Client: The target is a CdiI immunity protein domain-containing protein from Actinomycetes.

Target sequence: MGVSSVALLDQWEQVIDFVEDSYHDNIDEYMYDLSVRDGIERRLARGAEPPWVAERLAELDARFRALLLPEPVRDDRPWWQAHIPAYAGADLAASLQVWYGVTVEVR

Starting nanobody, numbered sequentially along the chain: QVQLAESGGGLVQPGGSLRLSCSASGGIDDIHVMGWYRQAPGKQRELVASIFIGDYPFTNYADSVKGRFTISRDNVEKRVYLEMNNLKPEDTAVYYCNAKERRVDYWGQGTQVTVSS

Predicted structure:
């Protein structure tokens, strides 16, 4: 374990903050940032985390879900990858158009 | 430093196929995306296809190549392939391998693909 549960949850919160603030980078960077949530999932699957980890994660996940469009663009991935933000900065919005043919609000 | 080695370009007739290959070497542990861009004369470089190198591999394609081109990766090494089928004259361009390490882009020198009758 190279990174603590606290550090992963803090990184996940930072990603959520970036998305609330109209995520500025393109989809490649966005997918990299989402991989923090993959890491949290792997850690939980190992089963040795105190209950507060799951409680904070649920809070953060609820915030993130609220930022996403309700319809998935993929059905073969975890929910945080399968849905896209309802709004984004110009670079991410352009990337989403290229990748999925979907137009999201540019803020 | 990351270095990219490309191969597979060439001349092909319309409707033909080519396979491009790119391998990354050097400090490659933090590369999270690899892909292909192309640049035709007088045009800006544009994304063709990309693949996320992570727990949940994910591919993406420009609209103009969807259904004709396939990107894939070698799970053991940082290597990607672009299978190009049903090639058209408008696919003529220099194709560049790209690798991304957190906001840092690495580029190959490019390989020419020419589709002409």
């Amino acid at each position: 374990m190279g990174v603590s549960s606290v550090a992963l949850l803090d990184q996940w919160e930072q990603v959520i903050d970036f998305v609330e603030d109209s995520y500025h980078d393109n989809i490649d960077e966005y997918m990299y940032d989402l991989s923090v949530r993959d890491g949290i999932e792997r850690r939980l699957a190992r089963g040795a985390e105190p209950p507060w980890v799951a409680e904070r994660l649920a809070e953060l996940d609820a915030r993130f879900r609220a930022l996403l469009l309700p319809e998935p663009v993929r059905d073969d991935r975890p929910w945080w990858q399968a849905h896209i933000p309802a709004y984004a900065g110009a670079d991410l919005a352009a990337s989403l158009q290229v990748w999925y043919g979907v137009t999201v609000e540019v803020r | 430093q990351v270095q990219l080695a490309e191969s597979g370009g060439g001349l092909v007739q319309p409707g033909g196929s080519l396979r491009l290959s790119c391998s990354a070497s050097g400090g490659i542990d933090d590369i999270h995306v690899m892909g292909w861009y192309r640049q035709a004369p007088g045009k800006q470089r544009e994304l063709v296809a990309s693949i996320f190198i992570g727990d949940y591999p994910f591919t993406n394609y420009a609209d103009s190549v969807k259904g004709r081109f396939t990107i894939s990766r070698d799970n053991v090494e940082k290597r990607v392939y672009l299978e190009m089928n049903n090639l058209k004259p408008e696919d003529t361009a220099v194709y560049y391998c790209n690798a991304k390490e957190r906001r840092v882009d690495y580029w190959g020198q490019g390989t020419q693909v020419t589709v002409s009758s």

Consultant: Every structure and binding effect discussed here is computed rather than measured.

Client: Would you be able to tell me whether changing binder Phe58 to Leu and Arg102 to Glu damages the interface?

Consultant: Yes, binding likely suffers. These positions sit in CDR2 and CDR3, two of the nanobody's binding loops. Neither design settles into a credible pose, so no contacts explain the decline. The starting design remains the running best.

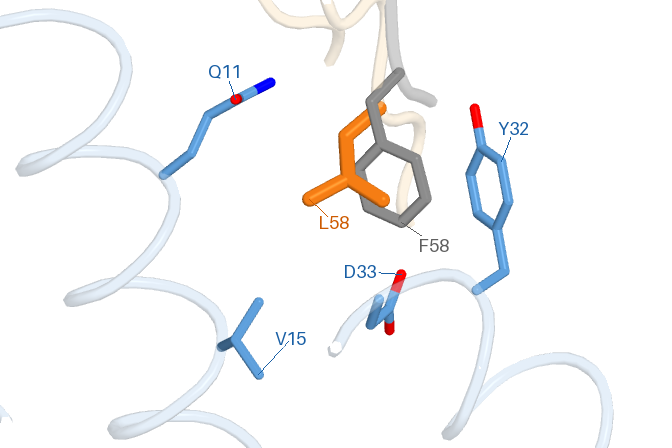
Phe58 to Leu near target Tyr32 and Asp33, with the old binder overlaid on the new pose: old side chain gray, new orange, target residues blue. These views use one predicted model apiece and draw its polar contacts as dashes; the text counts only contacts that most of the models share.

Client: Does changing His32 to Tyr and Asp55 to Tyr give better affinity than the running best has?

Consultant: Yes, better affinity is predicted, and a credible pose emerges. In CDR1, binder Tyr32 rests against target Asp28 and Tyr32, hydrogen-bonding to Glu29 and the Asp28 backbone. In CDR2, binder Tyr55 lies against target Arg42. Tyrosine offers both a broad ring and a hydroxyl, which may suit these polar patches. Both mutations carry forward, sharing the credit.

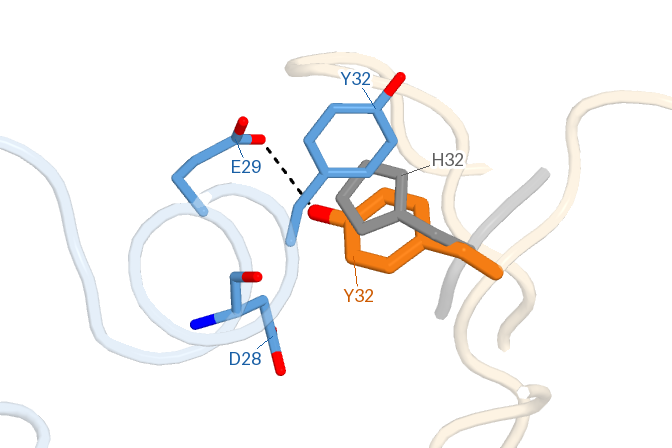
His32 to Tyr, with target Asp28, Glu29 and Tyr32.

Client: Is changing Val33 to Ser and Tyr56 to Asn expected to increase affinity?

Consultant: Yes, an increase is expected. Binder Val33 touches target Asp28, while serine finds no lasting partner. Binder Asn56 keeps the backbone hydrogen bond to target Arg77 but gives up tyrosine's packing on Asp38 and Pro78. Binder Tyr32 also loses its bond to the Asp28 backbone. These losses don't explain the gain, but both mutations join the running best.

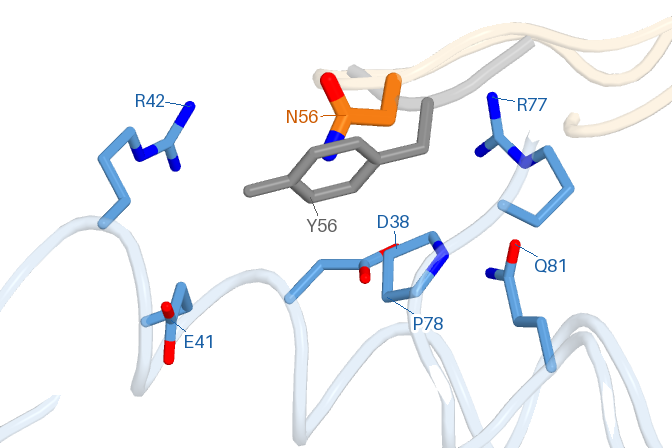
Tyr56 to Asn, with target Asp38, Arg77 and Pro78.

Client: Do Tyr32 to Ile and Arg103 to Asn damage the interface?

Consultant: Yes, binding likely suffers. Binder Ile32 covers target Asp28, Glu29 and Tyr32 but cannot make tyrosine's hydrogen bond to Glu29. In CDR3, Asn103 keeps a backbone bond to target Glu29 but forfeits arginine's salt bridge with Asp25. Binder Ser33 and Tyr55 gain new contacts, while Asn56 and Pro57 let go of target Arg77. The lost polar bonds may outweigh the gains, and neither mutation stays.

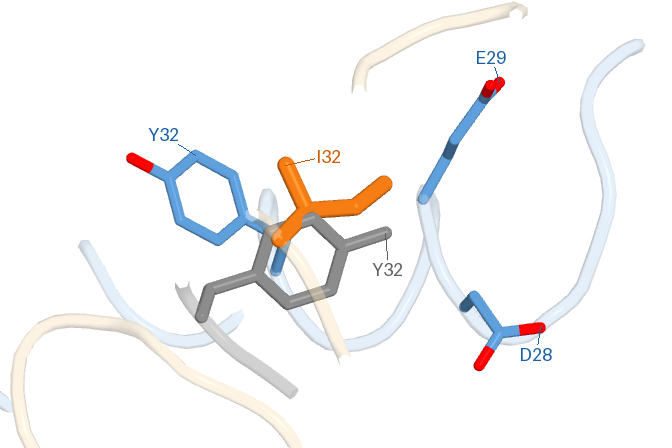
Tyr32 to Ile, with target Asp28, Glu29 and Tyr32.

Client: Do Tyr32 to Phe and Phe52 to Lys improve on the running best's affinity?

Consultant: No, the prediction is far poorer, with no reliable pose. Phenylalanine lacks the hydroxyl that binder Tyr32 can offer target Glu29. In CDR2, Phe52 packs against target Asp28 and Met31, and a charged lysine may be a poor neighbor for methionine. Either mutation could be responsible, and both are dropped.

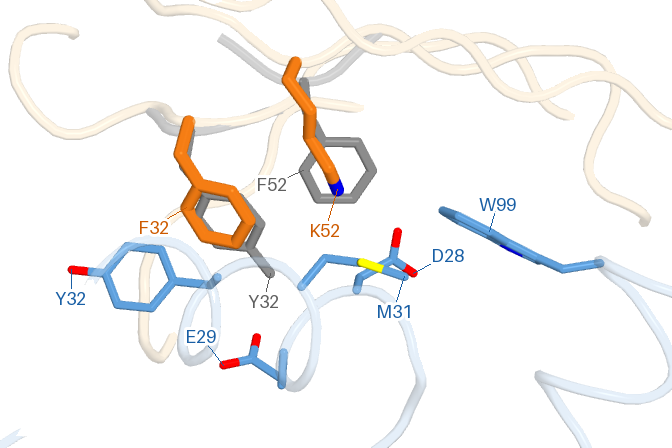
Phe52 to Lys and Tyr32 to Phe, overlaid on the earlier pose, with target Asp28, Glu29 and Met31.

Client: Should we expect higher affinity from Pro57 to Ser with Phe58 to Leu?

Consultant: No; a large decrease is expected, and the pose becomes uncertain. Binder Pro57 makes a backbone hydrogen bond to target Arg77, and Phe58 lies against Met31, Arg77 and Trp99. Proline restricts backbone motion, so serine may loosen this stretch of CDR2, though leucine's share cannot be separated. The running best stands.

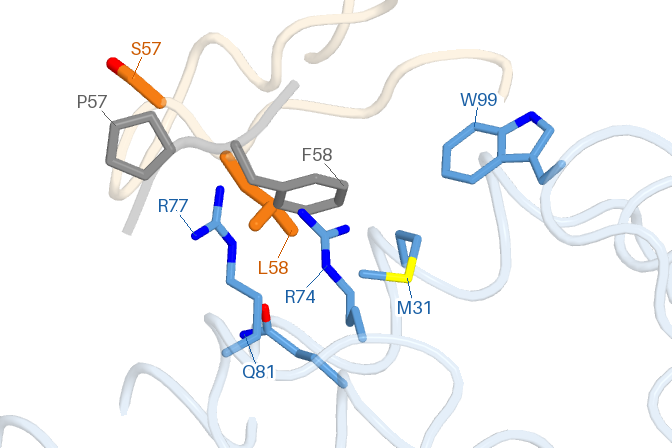
Phe58 to Leu and Pro57 to Ser, with target Met31, Arg77 and Trp99.

Client: Can you tell me whether Tyr32 to Phe with Arg102 to Ile harms the interface?

Consultant: Yes, binding likely suffers badly, and no dependable pose remains. Binder Arg102 forms salt bridges with target Glu29 and Asp33, bonds to the Glu29 backbone and rests on target Tyr32. Isoleucine has no charge to offer, and phenylalanine removes another hydrogen bond to Glu29. This acidic patch plausibly loses too many partners, so neither mutation is kept.

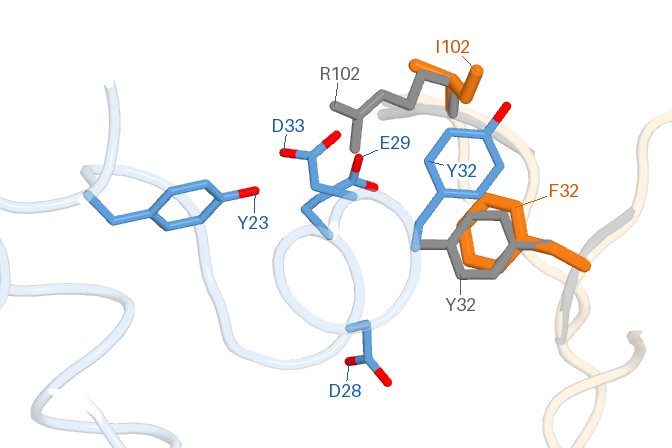
Arg102 to Ile and Tyr32 to Phe, overlaid on the earlier pose, with target Glu29, Tyr32 and Asp33.

Client: Does Tyr55 to Asp with Asn56 to Tyr give better affinity than the running best?

Consultant: No, poorer affinity is predicted. Both are reversions to starting residues. Binder Tyr56 regains its packing on target Asp38 and Pro78, keeping the backbone bond to Arg77. Binder Asp55 forms a salt bridge with target Arg42, but also sits close to Asp38, where repulsion between like charges may cancel the benefit. Tyr55 and Asn56 stay.

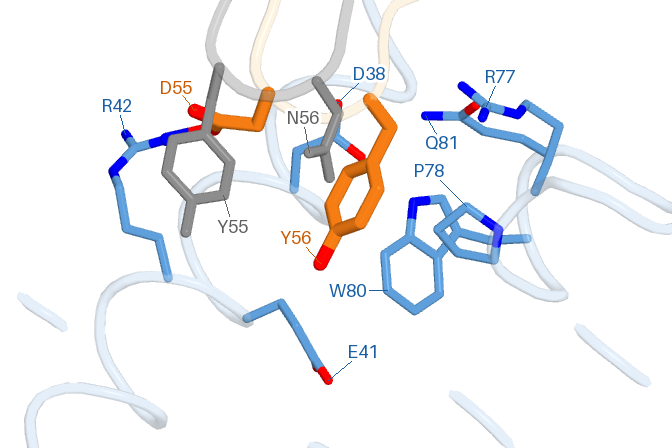
Asn56 to Tyr and Tyr55 to Asp, with target Asp38, Arg42, Arg77 and Pro78.

Client: Are Phe52 to Tyr and Arg102 to Ser expected to raise affinity?

Consultant: No; a steep decrease is expected, without a trustworthy pose. Tyrosine adds a hydroxyl where binder Phe52 meets target Asp28 and Met31, while serine cannot reproduce Arg102's salt bridges to target Glu29 and Asp33. The outcome fits a need for that positive charge, although Arg102 is not changed alone. Both mutations are discarded.

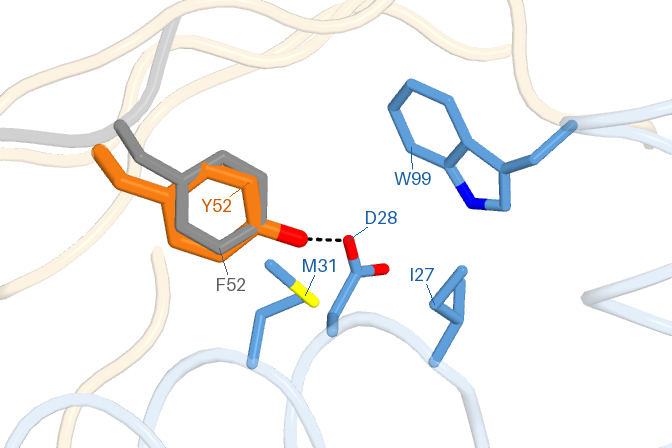
Phe52 to Tyr, with target Asp28, Met31 and Trp99.

Client: Does Tyr32 to Met, on its own, damage the interface?

Consultant: Yes, binding likely suffers a great deal. Binder Met32 packs against target Asp28, Glu29 and Tyr32, but tyrosine's hydrogen bond to Glu29 disappears. With only one mutation, the drop belongs to this position, and I infer that the bond matters in this particular design. The running best keeps its tyrosine.

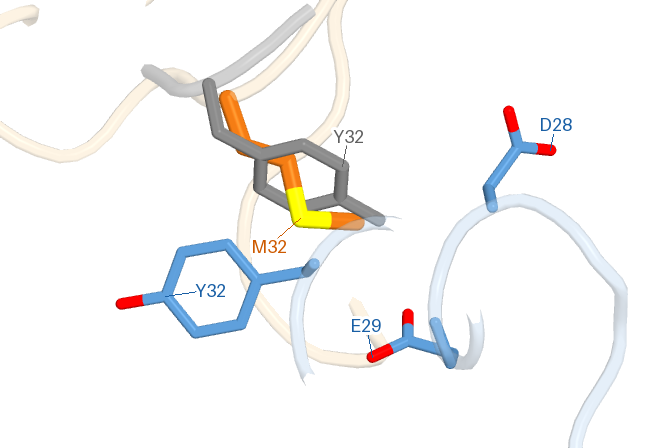
Tyr32 to Met, with target Asp28, Glu29 and Tyr32.

Client: Do Phe52 to Val and Phe58 to Leu give better affinity than the running best has?

Consultant: Yes, better affinity is predicted. Binder Val52 retains target Asp28 and Met31 and adds target Tyr32. Binder Leu58 retains Met31, Arg77 and Trp99 and adds Arg74 and Gln81. Binder Ser33 now hydrogen-bonds to Asp28, although Tyr55 stops packing on Arg42 and Arg103 releases Glu29. Replacing both rings with smaller aliphatic side chains may let CDR2 settle closer. The pair carries forward.

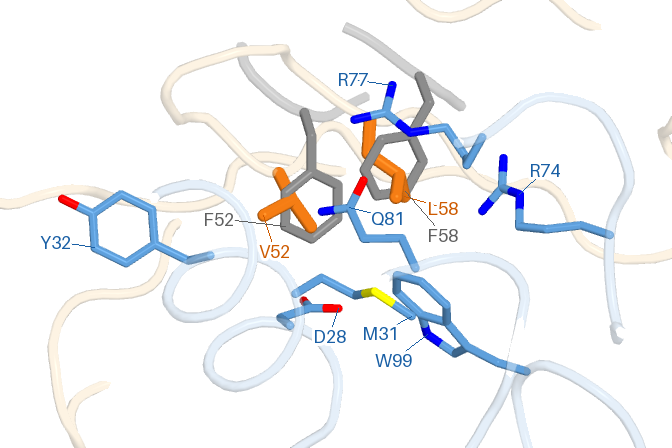
Phe58 to Leu and Phe52 to Val, with target Met31, Tyr32, Arg74, Gln81 and Trp99.

Client: Is an affinity increase expected from Ser33 to Ala with Asn56 to Arg?

Consultant: No; a large decrease is expected, and the binder has no convincing pose. Alanine removes the hydroxyl through which binder Ser33 can bond to target Asp28. Binder Asn56 touches target Asp38 and makes a backbone bond to Arg77, so an arginine there might repel Arg77. The two effects cannot be disentangled, and neither mutation stays.

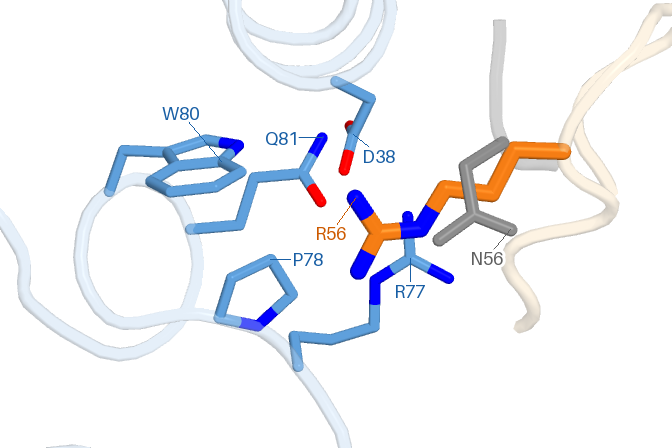
Asn56 to Arg, overlaid on the earlier pose, with target Asp38 and Arg77.

Client: Would Val52 to Phe with Asp105 to Glu damage the interface?

Consultant: Yes, binding likely suffers severely, with no credible pose. Binder Asp105, in CDR3, has no stable target contact, whereas Val52 nestles against target Asp28, Met31 and Tyr32. That points toward position 52, without excluding an indirect effect from 105. Phe52 is tolerated alongside Phe58, so the ring may fit poorly in the arrangement with Leu58. The running best is unchanged.

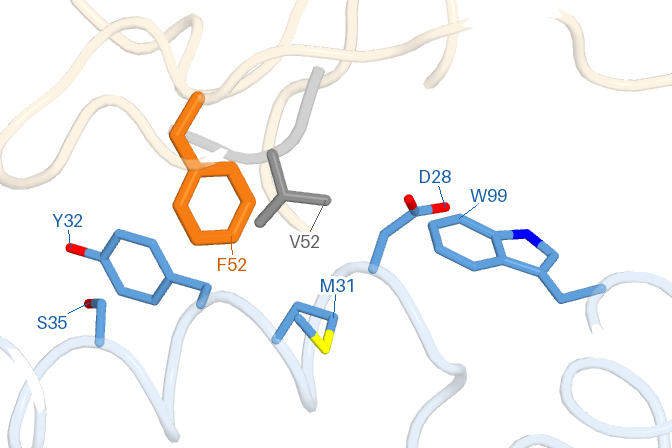
Val52 to Phe, with target Asp28, Met31 and Tyr32.

Client: Do Tyr32 to Phe and Leu58 to Phe beat the running best on affinity?

Consultant: No, much poorer affinity is predicted. Binder Phe32 touches the same residues as tyrosine, but Phe58 loses target Gln81 and Trp99. Neighboring binder Pro57 and Thr59 lose their backbone bonds to target Arg77 and Arg74, and Arg102 stops packing on Glu29. The contacts suggest that the ring at 58 unseats CDR2, though the trial doesn't isolate it. Both mutations are dropped.

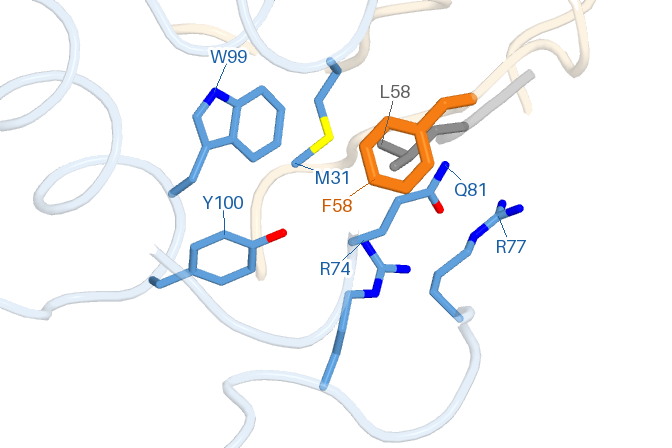
Leu58 to Phe, with target Arg74, Arg77, Gln81 and Trp99.

Client: With Val52 and Leu58 in place, is Tyr32 to Met expected to increase affinity?

Consultant: Yes, an increase is expected. Binder Met32 packs on target Glu29 and Tyr32, leaving Asp28, which gains a hydrogen bond from binder Ser50. Binder Val52 reaches target Trp99 as Leu47 leaves it, and Arg103 regains its backbone bond to Glu29, though Arg102 loses packing there. Why the reversal? In this background, binder Tyr32 has no hydrogen bond to Glu29 to lose, so flexible methionine may improve the fit at little cost. Met32 joins the running best.

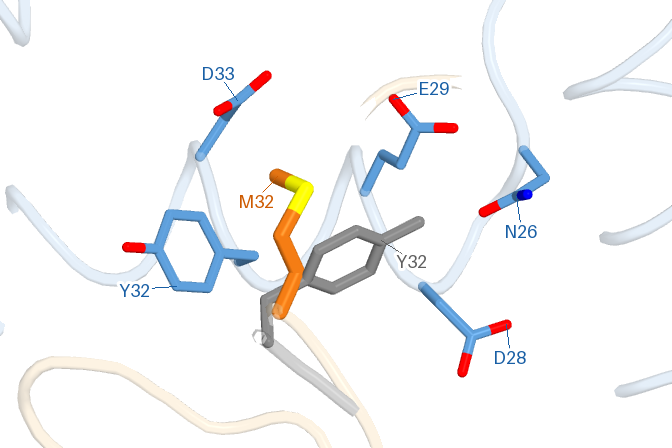
Tyr32 to Met, with target Asp28, Glu29 and Tyr32.

Client: Can you tell me whether Gly54 to Arg and Asn56 to Asp harm the interface?

Consultant: Yes, binding likely suffers heavily. In CDR2, Gly54 only grazes target Tyr32 and Ser35, while arginine packs on both and bonds to that tyrosine's backbone. Binder Asp56 gains a salt bridge with target Arg42 but loses Asp38 and the backbone bond to Arg77. Binder Val52 leaves Asp28 and Trp99, and Tyr55 loses its backbone bond to Ser35. The new contacts seem to come at the cost of displacing the loop, so neither mutation stays.

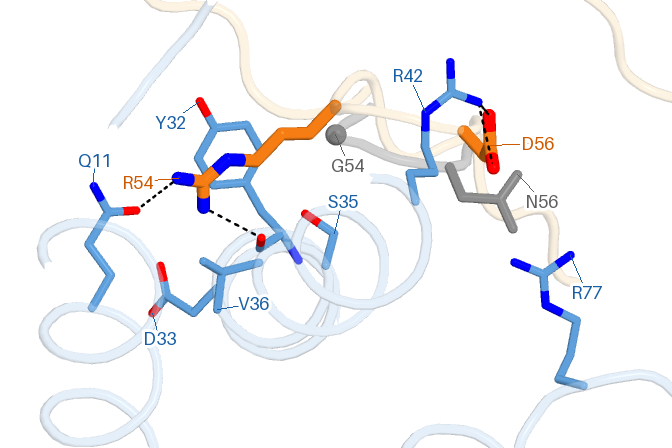
Gly54 to Arg and Asn56 to Asp, with target Tyr32, Ser35, Arg42 and Arg77.

Client: Does Tyr55 to Asp with Leu58 to Phe give better affinity than the running best?

Consultant: No, far poorer affinity is predicted. Binder Tyr55 now spreads across target Leu8, Ser35, Val36, Asp38 and Gly39, with backbone bonds to Ser35 and Arg42. Aspartate trades all that for packing and a salt bridge at Arg42. Binder Phe58 again misses Gln81 and Trp99, while Val52 loses Trp99, Asn56 loses Asp38 and Arg102 loses its Glu29 salt bridge. The new charge pair apparently cannot compensate, and both mutations are dropped.

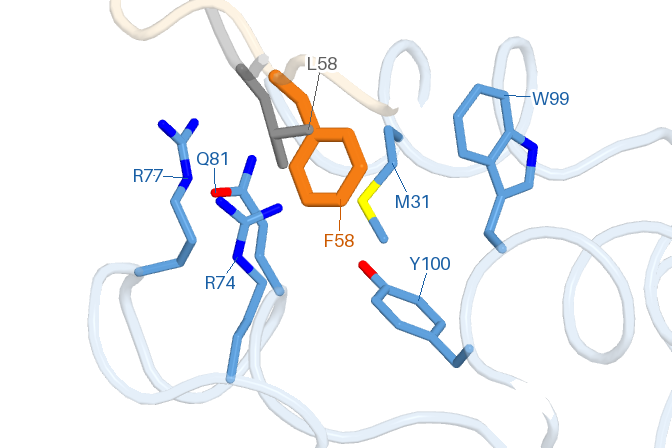
Leu58 to Phe, with target Met31, Gln81 and Trp99.

Client: Which design is best overall?

Consultant: The one carrying His32 to Met, Val33 to Ser, Phe52 to Val, Asp55 to Tyr, Tyr56 to Asn and Phe58 to Leu. It has a confidently modelled interface and is predicted to bind far better than the start.

Final sequence: QVQLAESGGGLVQPGGSLRLSCSASGGIDDIMSMGWYRQAPGKQRELVASIVIGYNPLTNYADSVKGRFTISRDNVEKRVYLEMNNLKPEDTAVYYCNAKERRVDYWGQGTQVTVSS

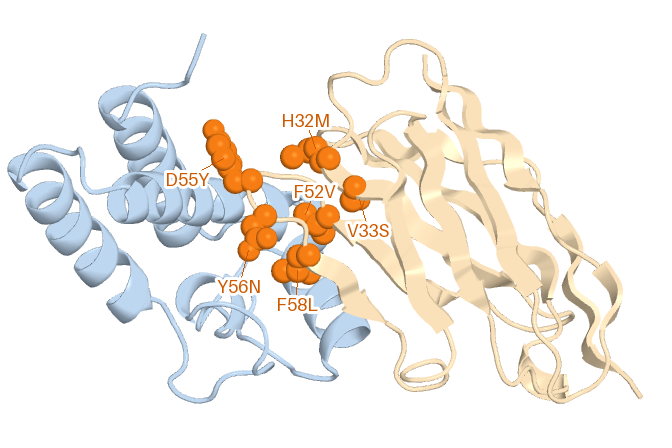
The final complex, with the target pale blue, the binder pale orange and side chains that differ from the start as orange spheres.

Client: What does this target want from a binder?

Consultant: The predictions favor positive and polar partners for its acidic patch: binder Arg102 for target Glu29 and Asp33, Arg103 for Asp25, and serines at 33 and 50 for Asp28.

Around target Met31 and Trp99, they favor aliphatic side chains, with binder Val52 and Leu58 taken together. Given that pair, methionine suits binder position 32, whereas tyrosine does better with the original phenylalanines. Binder Tyr55 supplies broad packing, and the backbone of Asn56, Pro57 and Thr59 holds target Arg77 and Arg74.

They disfavor variants that remove either CDR3 arginine, restore just one phenylalanine at 52 or 58, or put charge at positions 54 to 56, even when a new salt bridge forms. Most of that evidence comes from paired mutations, so each preference is best read in the context of its neighbors.